Designing a minibinder against a G39P-like helicase inhibitor

The target is the replicative helicase inhibitor G39P N-terminal domain-containing protein from Actinobaculum suis.

Target sequence: MGVSTELAATILAYAAAVDNRQVSREAILAWASALPDWLTADLARAAIDEHRRTSTEYLQPAHIVSLARTYRDEERRAREREEFRAGRRLIEQAPGRRGCPPEIKARMEDLFASLQTETK

Starting binder sequence: SKPIIIDPKKIEKIGKDEDGNLMVKMKSDKGIVQLAISEEKLKIVDARLIFKDSGEIVNSPEDVLDFFKEKNISIDDIIKQVQ

In silico complex, binder last:
Amino acid sequence: MGVSTELAATILAYAAAVDNRQVSREAILAWASALPDWLTADLARAAIDEHRRTSTEYLQPAHIVSLARTYRDEERRAREREEFRAGRRLIEQAPGRRGCPPEIKARMEDLFASLQTETK
Amino acid sequence: SKPIIIDPKKIEKIGKDEDGNLMVKMKSDKGIVQLAISEEKLKIVDARLIFKDSGEIVNSPEDVLDFFKEKNISIDDIIKQVQ
């Protein structure tokens, strides 16, 4: 699964503006096939810019995918941190309680068991 | 009793908060655990557990800490595992 040829052409044009490579129909089709369907133009541009700051290797689609995945994961983590903080603020006004109800404790046991590495 | 080891594919450091507390996420098919941990004090400063089957949320760091003590889950080991 890949990106549209329009998106591939946009990304390839941006790469070519930096390294003067030729942009052919065949290259656009190859990049459309190599780039994953979650890739956006913004992530691709960020990946190309980072590659240029950190590497002398000729830019390949694999470089874009690897760096774009890193940026996507960082954006996800930032959202998760914000959601955690936002949820905490909503709960902070609840009165404290003493002890953990037994049904909640059982659910925590089940959840943490599911997080462990498998034992044989 | 044996220390509990979290599956490395199910645990992730997601950053730090404004006070420098380590923020950790654990996720399985049963739910999500989010923790803010003071590395200096080895304490859970905040917690959010979401149970997938009910949507119920636990936000008590005291309840989670008590659970960790009862089940011999080491906060220090969790810190080391995600760094």
């Amino acid at each position: 699964m890949g990106v549209s040829t329009e998106l591939a052409a946009t990304i390839l044009a941006y790469a070519a503006a930096v390294d003067n490579r030729q942009v052919s129909r065949e290259a656009i089709l190859a990049w459309a096939s190599a780039l994953p369907d979650w890739l956006t133009a913004d992530l691709a541009r960020a990946a190309i810019d980072e590659h240029r700051r950190t590497s002398t290797e000729y830019l390949q689609p694999a470089h874009i995918v690897s760096l774009a995945r890193t940026y996507r994961d960082e954006e996800r983590r930032a959202r998760e941190r914000e959601e955690f903080r936002a949820g905490r603020r909503l709960i902070e006004q609840a009165p404290g309680r003493r002890g953990c109800p037994p049904e909640i404790k059982a659910r925590m046991e089940d959840l943490f068991a599911s997080l462990q590495t498998e034992t044989k | 009793s044996k220390p509990i080891i979290i599956d490395p594919k199910k645990i992730e450091k997601i950053g730090k908060d404004e006070d420098g507390n380590l923020m950790v996420k654990m996720k399985s098919d049963k739910g999500i655990v989010q923790l803010a941990i003071s590395e200096e004090k080895l304490k859970i400063v905040d917690a959010r557990l979401i149970f997938k089957d009910s949507g119920e949320i636990v936000n008590s760091p005291e309840d989670v800490l008590d659970f960790f003590k009862e089940k011999n889950i080491s906060i220090d080991d969790i810190i080391k595992q995600v760094q």

All structures and binding effects here are computed predictions that would need confirming by experiment.

Q: Are M23E, E70R and K71G together likely to make the starting binder, our first parent sequence, stickier toward the target?

A: No, it is likely less sticky, and the parent stays. On the binder's second strand, E23 forms salt bridges with target R85 and R88 but loses methionine's packing on R81. In the binder's helix, R70 pairs with target E109 instead of K105, while G71 lets go of E109. The new charge pairs apparently fail to repay these losses.

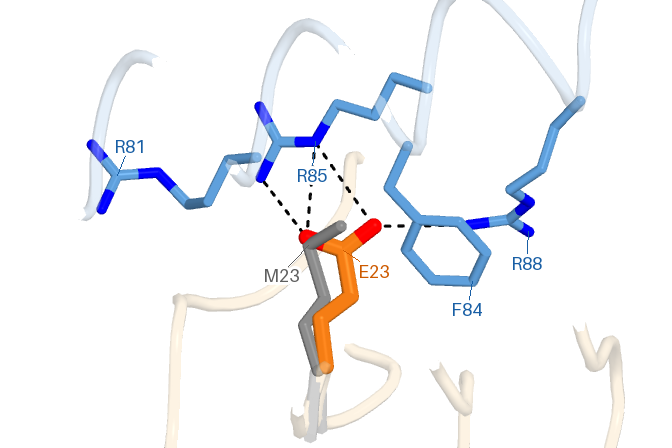
Binder edit M23E beside target R81, F84, R85 and R88, with the old side chain gray, the new one orange and target residues blue. Throughout, dashed lines are the polar contacts of just the one model drawn; a bond that most other predictions lack is treated as absent in the text.

Q: Is a variant with E12D, E70F and K71I something I'd regret ordering, binding-wise?

A: Probably; predicted binding gets worse. The shorter D12 on the binder's first strand still pairs with target R76 and R77 but no longer packs against R77. Binder F70 and I71 rest on target K105 and F112, giving up the salt bridges to K105 and E109. Hydrophobic contact may be a poor substitute for charge here.

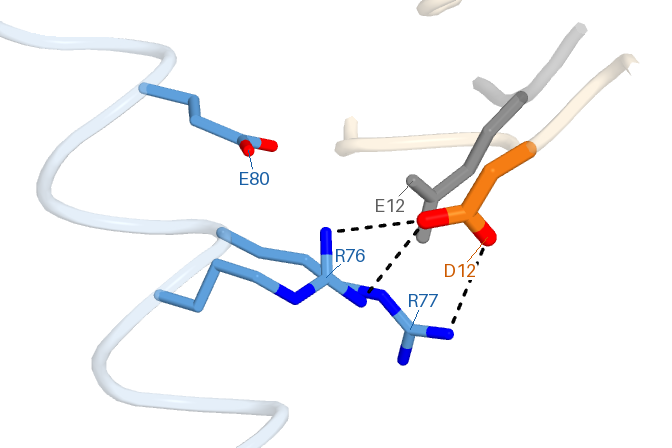
Binder edit E12D beside target R76, R77 and E80.

Q: Does combining E12S, M26L and Q34H damage binding to the target?

A: It does; modelled binding suffers. Binder L26 and H34 preserve the packing on target L115 and F84, respectively. The clearest loss is at binder position 12, where the small, neutral serine abandons the salt bridges with target R76 and R77.

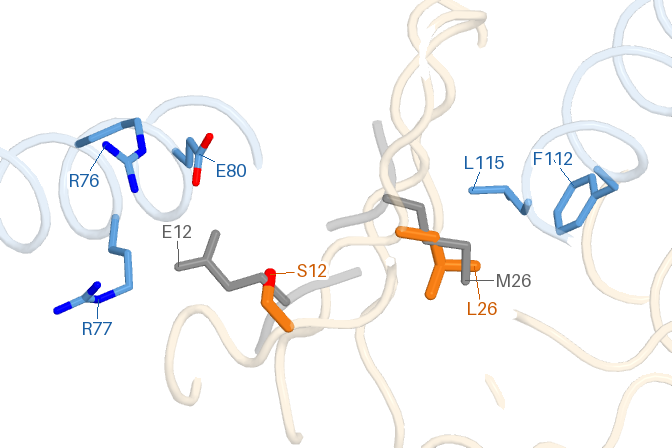
Binder edits E12S and M26L with target R76, R77, E80, F112 and L115.

Q: What happens to binding if we go with I4M, V33A and Q34Y?

A: It is predicted to improve, and this variant becomes the parent sequence. Near the binder's N-terminus, flexible M4 reaches target F112 as well as Q116. On the third strand, A33 loses target L111 but retains F112, and the Y34 ring touches E80 in addition to F84. Broader packing plausibly helps, though no edit can be credited alone.

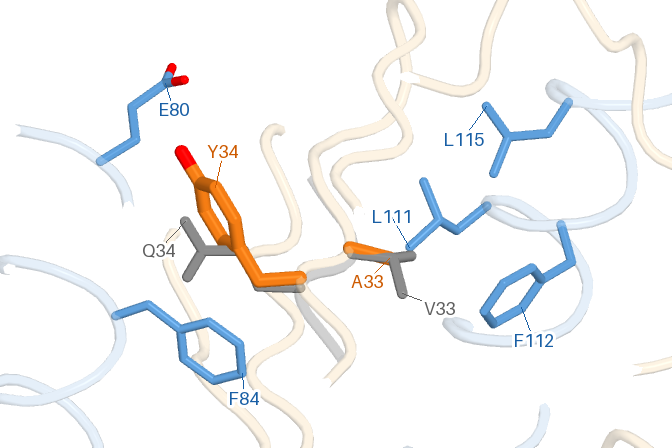
Binder edits V33A and Q34Y with target E80, F84, L111, F112 and L115.

Q: What's the binding outcome of I5N, I14D and K30V?

A: A large predicted reduction. Binder N5 keeps its backbone hydrogen bond to target T117, and V30 keeps lysine's packing partners. D14, however, loses isoleucine's packing across target R77, E80 and R81, and nearby binder E12 loses its salt bridges. An acid so near target E80 may unsettle this patch.

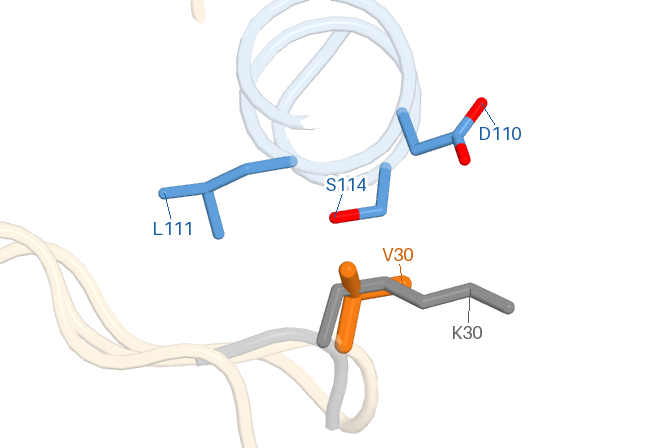
Binder edit K30V beside target D110, L111 and S114.

Q: Do I6V, L49F and K71R make a better binder, a worse binder or an equivalent one?

A: About equivalent in the prediction, so the parent is kept. Binder V6 holds target L115 and adds F112, while F49 holds M108 and trades F112 for L111. Binder R71 preserves the salt bridge to target E109. These conservative swaps seem to redistribute contact, since binder M4 meanwhile loses its packing.

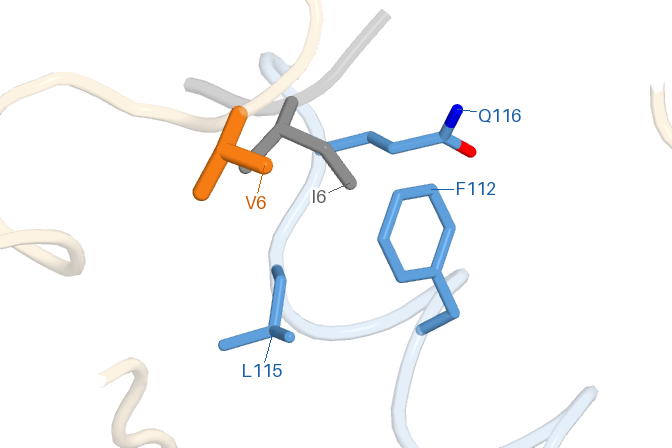
Binder edit I6V beside target F112, L115 and Q116.

Q: Are E18W, S28W and E62H likely to make the binder stickier?

A: No, it is likely far less sticky, and no reliable complex emerges. In the parent, binder E18 pairs with target R85, S28 hydrogen-bonds to S114 and sits against L115, and E62 has no lasting contact. Tryptophan could crowd the serine's site, but without a trustworthy structure that is conjecture.

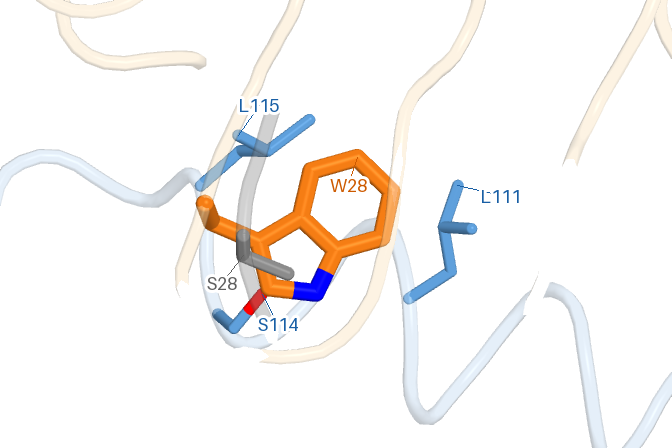
Binder edit S28W beside target L111, S114 and L115.

Q: Would I regret ordering K16H, K25Q and D63E together?

A: Probably; computed binding gets worse. Binder position 16 only grazes target R81 either way. Neutral Q25 gives up lysine's salt bridge and packing with target E80. Binder E63 still touches target C100 but loses R97, suggesting that a salt bridge depends on side-chain length as well as charge.

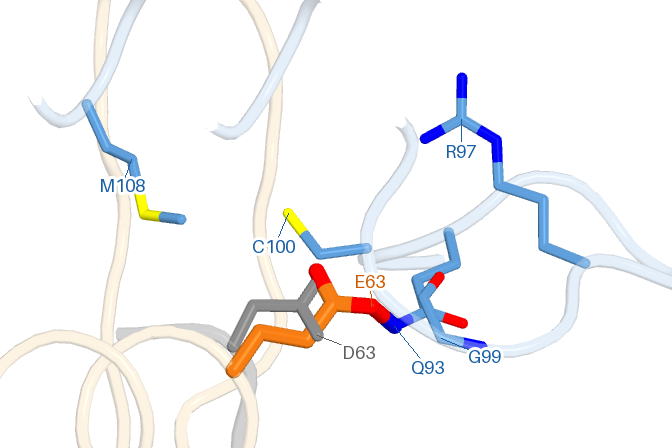
Binder edit D63E with target Q93, R97, G99, C100 and M108.

Q: Does the combination of D7E, I14N and S28D harm binding?

A: It does; binding is expected to suffer. Binder E7 and D28 keep their predecessors' contacts along the target's C-terminal stretch. N14 gains a hydrogen bond to target E80 but stops packing against E80 and R81. As with D14, a polar group seems less suited than isoleucine to lying along these long side chains.

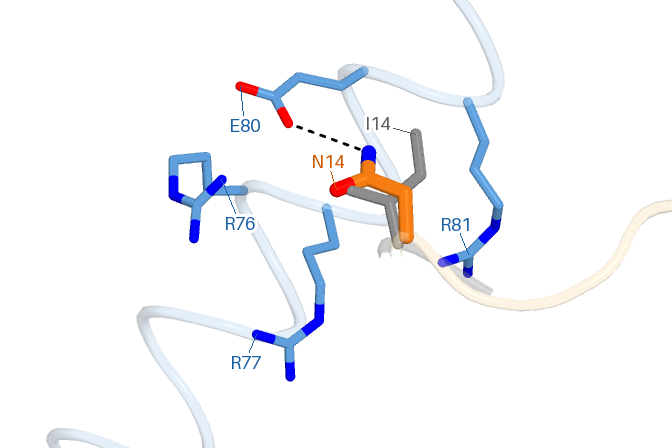
Binder edit I14N beside target R76, R77, E80 and R81.

Q: What happens to binding with K10G, S28Q and G31A?

A: It gets much weaker in the model. Binder G10 loses lysine's hydrogen bond to the target S114 backbone and most of its contact with L115. Binder Q28 still bonds to S114 but shifts from L115 to L111, which A31 also touches, and binder K30 loses its packing. A looser hold around target L115 may be responsible.

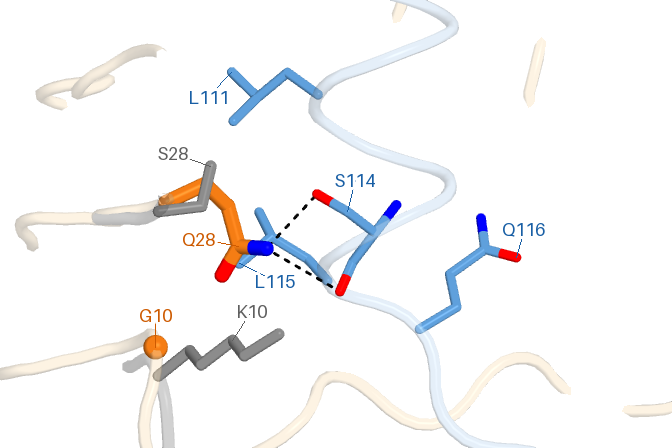
Binder edits S28Q and K10G with target L111, S114, L115 and Q116.

Q: What's the binding outcome of K25H, Y34V and S60L?

A: A steep predicted reduction. Binder H25 hardly reaches target E80, and V34 retains F84 but also loses E80. Binder L60 gains packing on target C100, which apparently cannot offset leaving E80 without the lysine and the tyrosine ring.

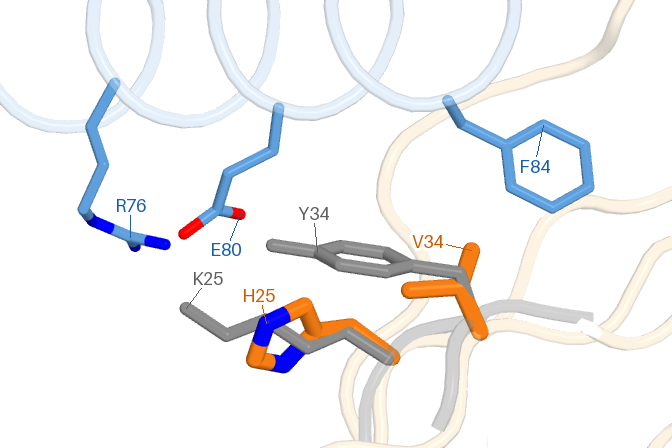
Binder edits K25H and Y34V with target R76, E80 and F84.

Q: With K25Y, F68L and E70M, is the binder better, worse or equivalent?

A: Predicted to be far worse, with no dependable bound arrangement. The edits remove the charges that paired with target E80 and K105, and shrink the binder side chain resting on target F112. Any of these could matter, although every replacement of binder K25 or E70 so far has come with a setback.

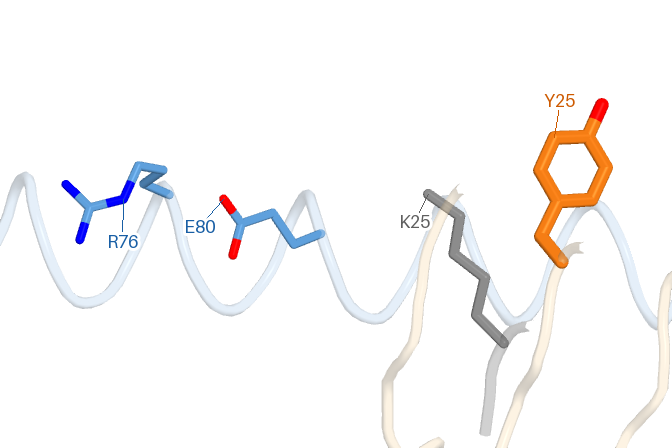
Binder edit K25Y beside target R76 and E80.

Q: Are K13N, A33E and E70D likely to make the binder stickier?

A: No, likely much less sticky, and its placement becomes uncertain. In the parent, binder K13 only brushes target R77, A33 sits against F112, and E70 pairs with K105. Putting a charge against hydrophobic F112 could be costly, and the shorter D70 might fall short of its partner.

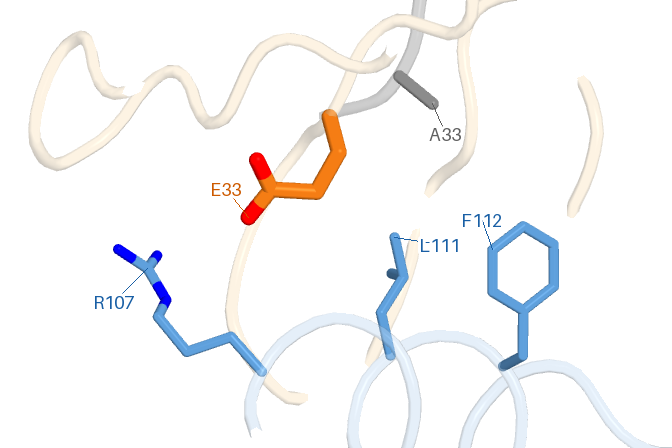
Binder edit A33E beside target R107, L111 and F112.

Q: Is a variant with K10R, L35Q and R48L one I'd regret ordering?

A: Probably; predicted binding gets far worse, and the complex cannot be modelled with confidence. In the parent, binder K10 engages target S114 and L115, R48 lies against F84, and L35 only skims F84. Polar Q35 might disturb the binder's own core, but the contacts do not identify a cause.

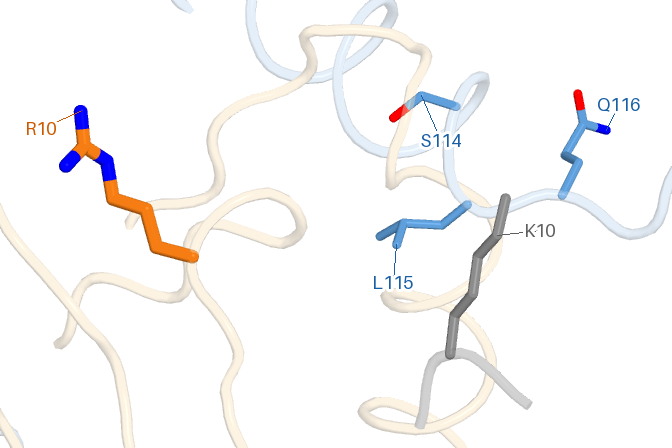
Binder edit K10R, laid onto the parent's pose, with target S114, L115 and Q116.

Q: Do K13L, R48Y and P61V damage binding to the target?

A: They don't; predicted binding improves, and this variant becomes the parent sequence. On the binder's fourth strand, Y48 covers target G87 and I91 as well as the F84 that arginine touched. Glycine's lack of a side chain plausibly leaves room for the ring. Binder Y34 also gains a hydrogen bond to target E83. Binder L13 and V61 make little or no target contact, though they may contribute indirectly.

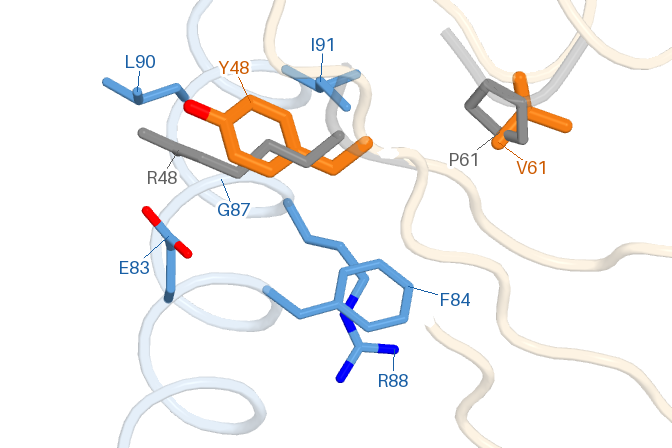
Binder edits R48Y and P61V with target E83, F84, G87, R88, L90 and I91.

Q: What happens to binding if we go with Y34H, F51L and K71N?

A: It is expected to get much weaker, so the parent stands. Binder H34 retains target F84 but loses E80 and E83, including the hydrogen bond. The smaller L51 keeps target R107 and L111 but loses M108, and neutral N71 gives up the E109 salt bridge. The drop probably reflects some mix of these losses.

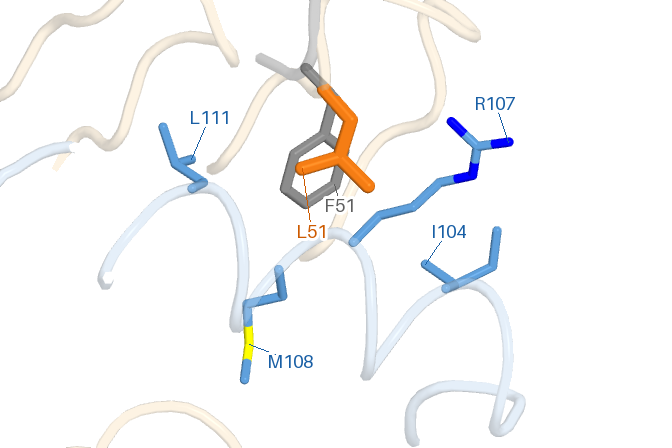
Binder edit F51L beside target I104, R107, M108 and L111.

The best design carries I4M, K13L, V33A, Q34Y, R48Y and P61V. It is predicted to bind far better than the starting binder, with a confidently modelled interface.

Final binder sequence: SKPMIIDPKKIELIGKDEDGNLMVKMKSDKGIAYLAISEEKLKIVDAYLIFKDSGEIVNSVEDVLDFFKEKNISIDDIIKQVQ

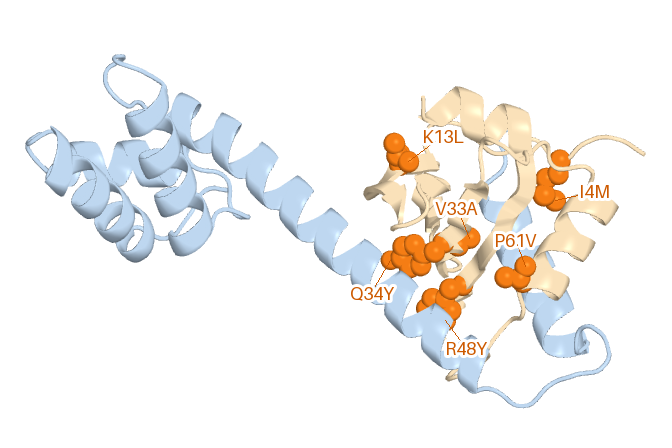
The whole final complex, with the target pale blue, the binder pale orange and side chains that differ from the start as orange spheres.

The predictions favor broad packing on two target helices. Around target F84, they favor tyrosines at binder positions 34 and 48, with M23 and I14 covering the neighboring side chains. Target M108, L111, F112 and L115 take hydrophobic partners: binder M4, I6, M26, A33, L49, F51, F67 and F68. Binder D7, K10 and the small S28 add hydrogen bonds along the target's C-terminal stretch.

The favored designs also keep charges of suitable reach, pairing binder E12 with target R76 and R77, K25 with E80, D46 with R88, D63 with R97, E70 with K105, and a basic residue at 71 with E109. Since edits came in groups, the cautions are inferences: avoid removing these pairs, making binder position 14 polar, enlarging 28, charging 33, or shrinking the aromatic rings at 34 and 51.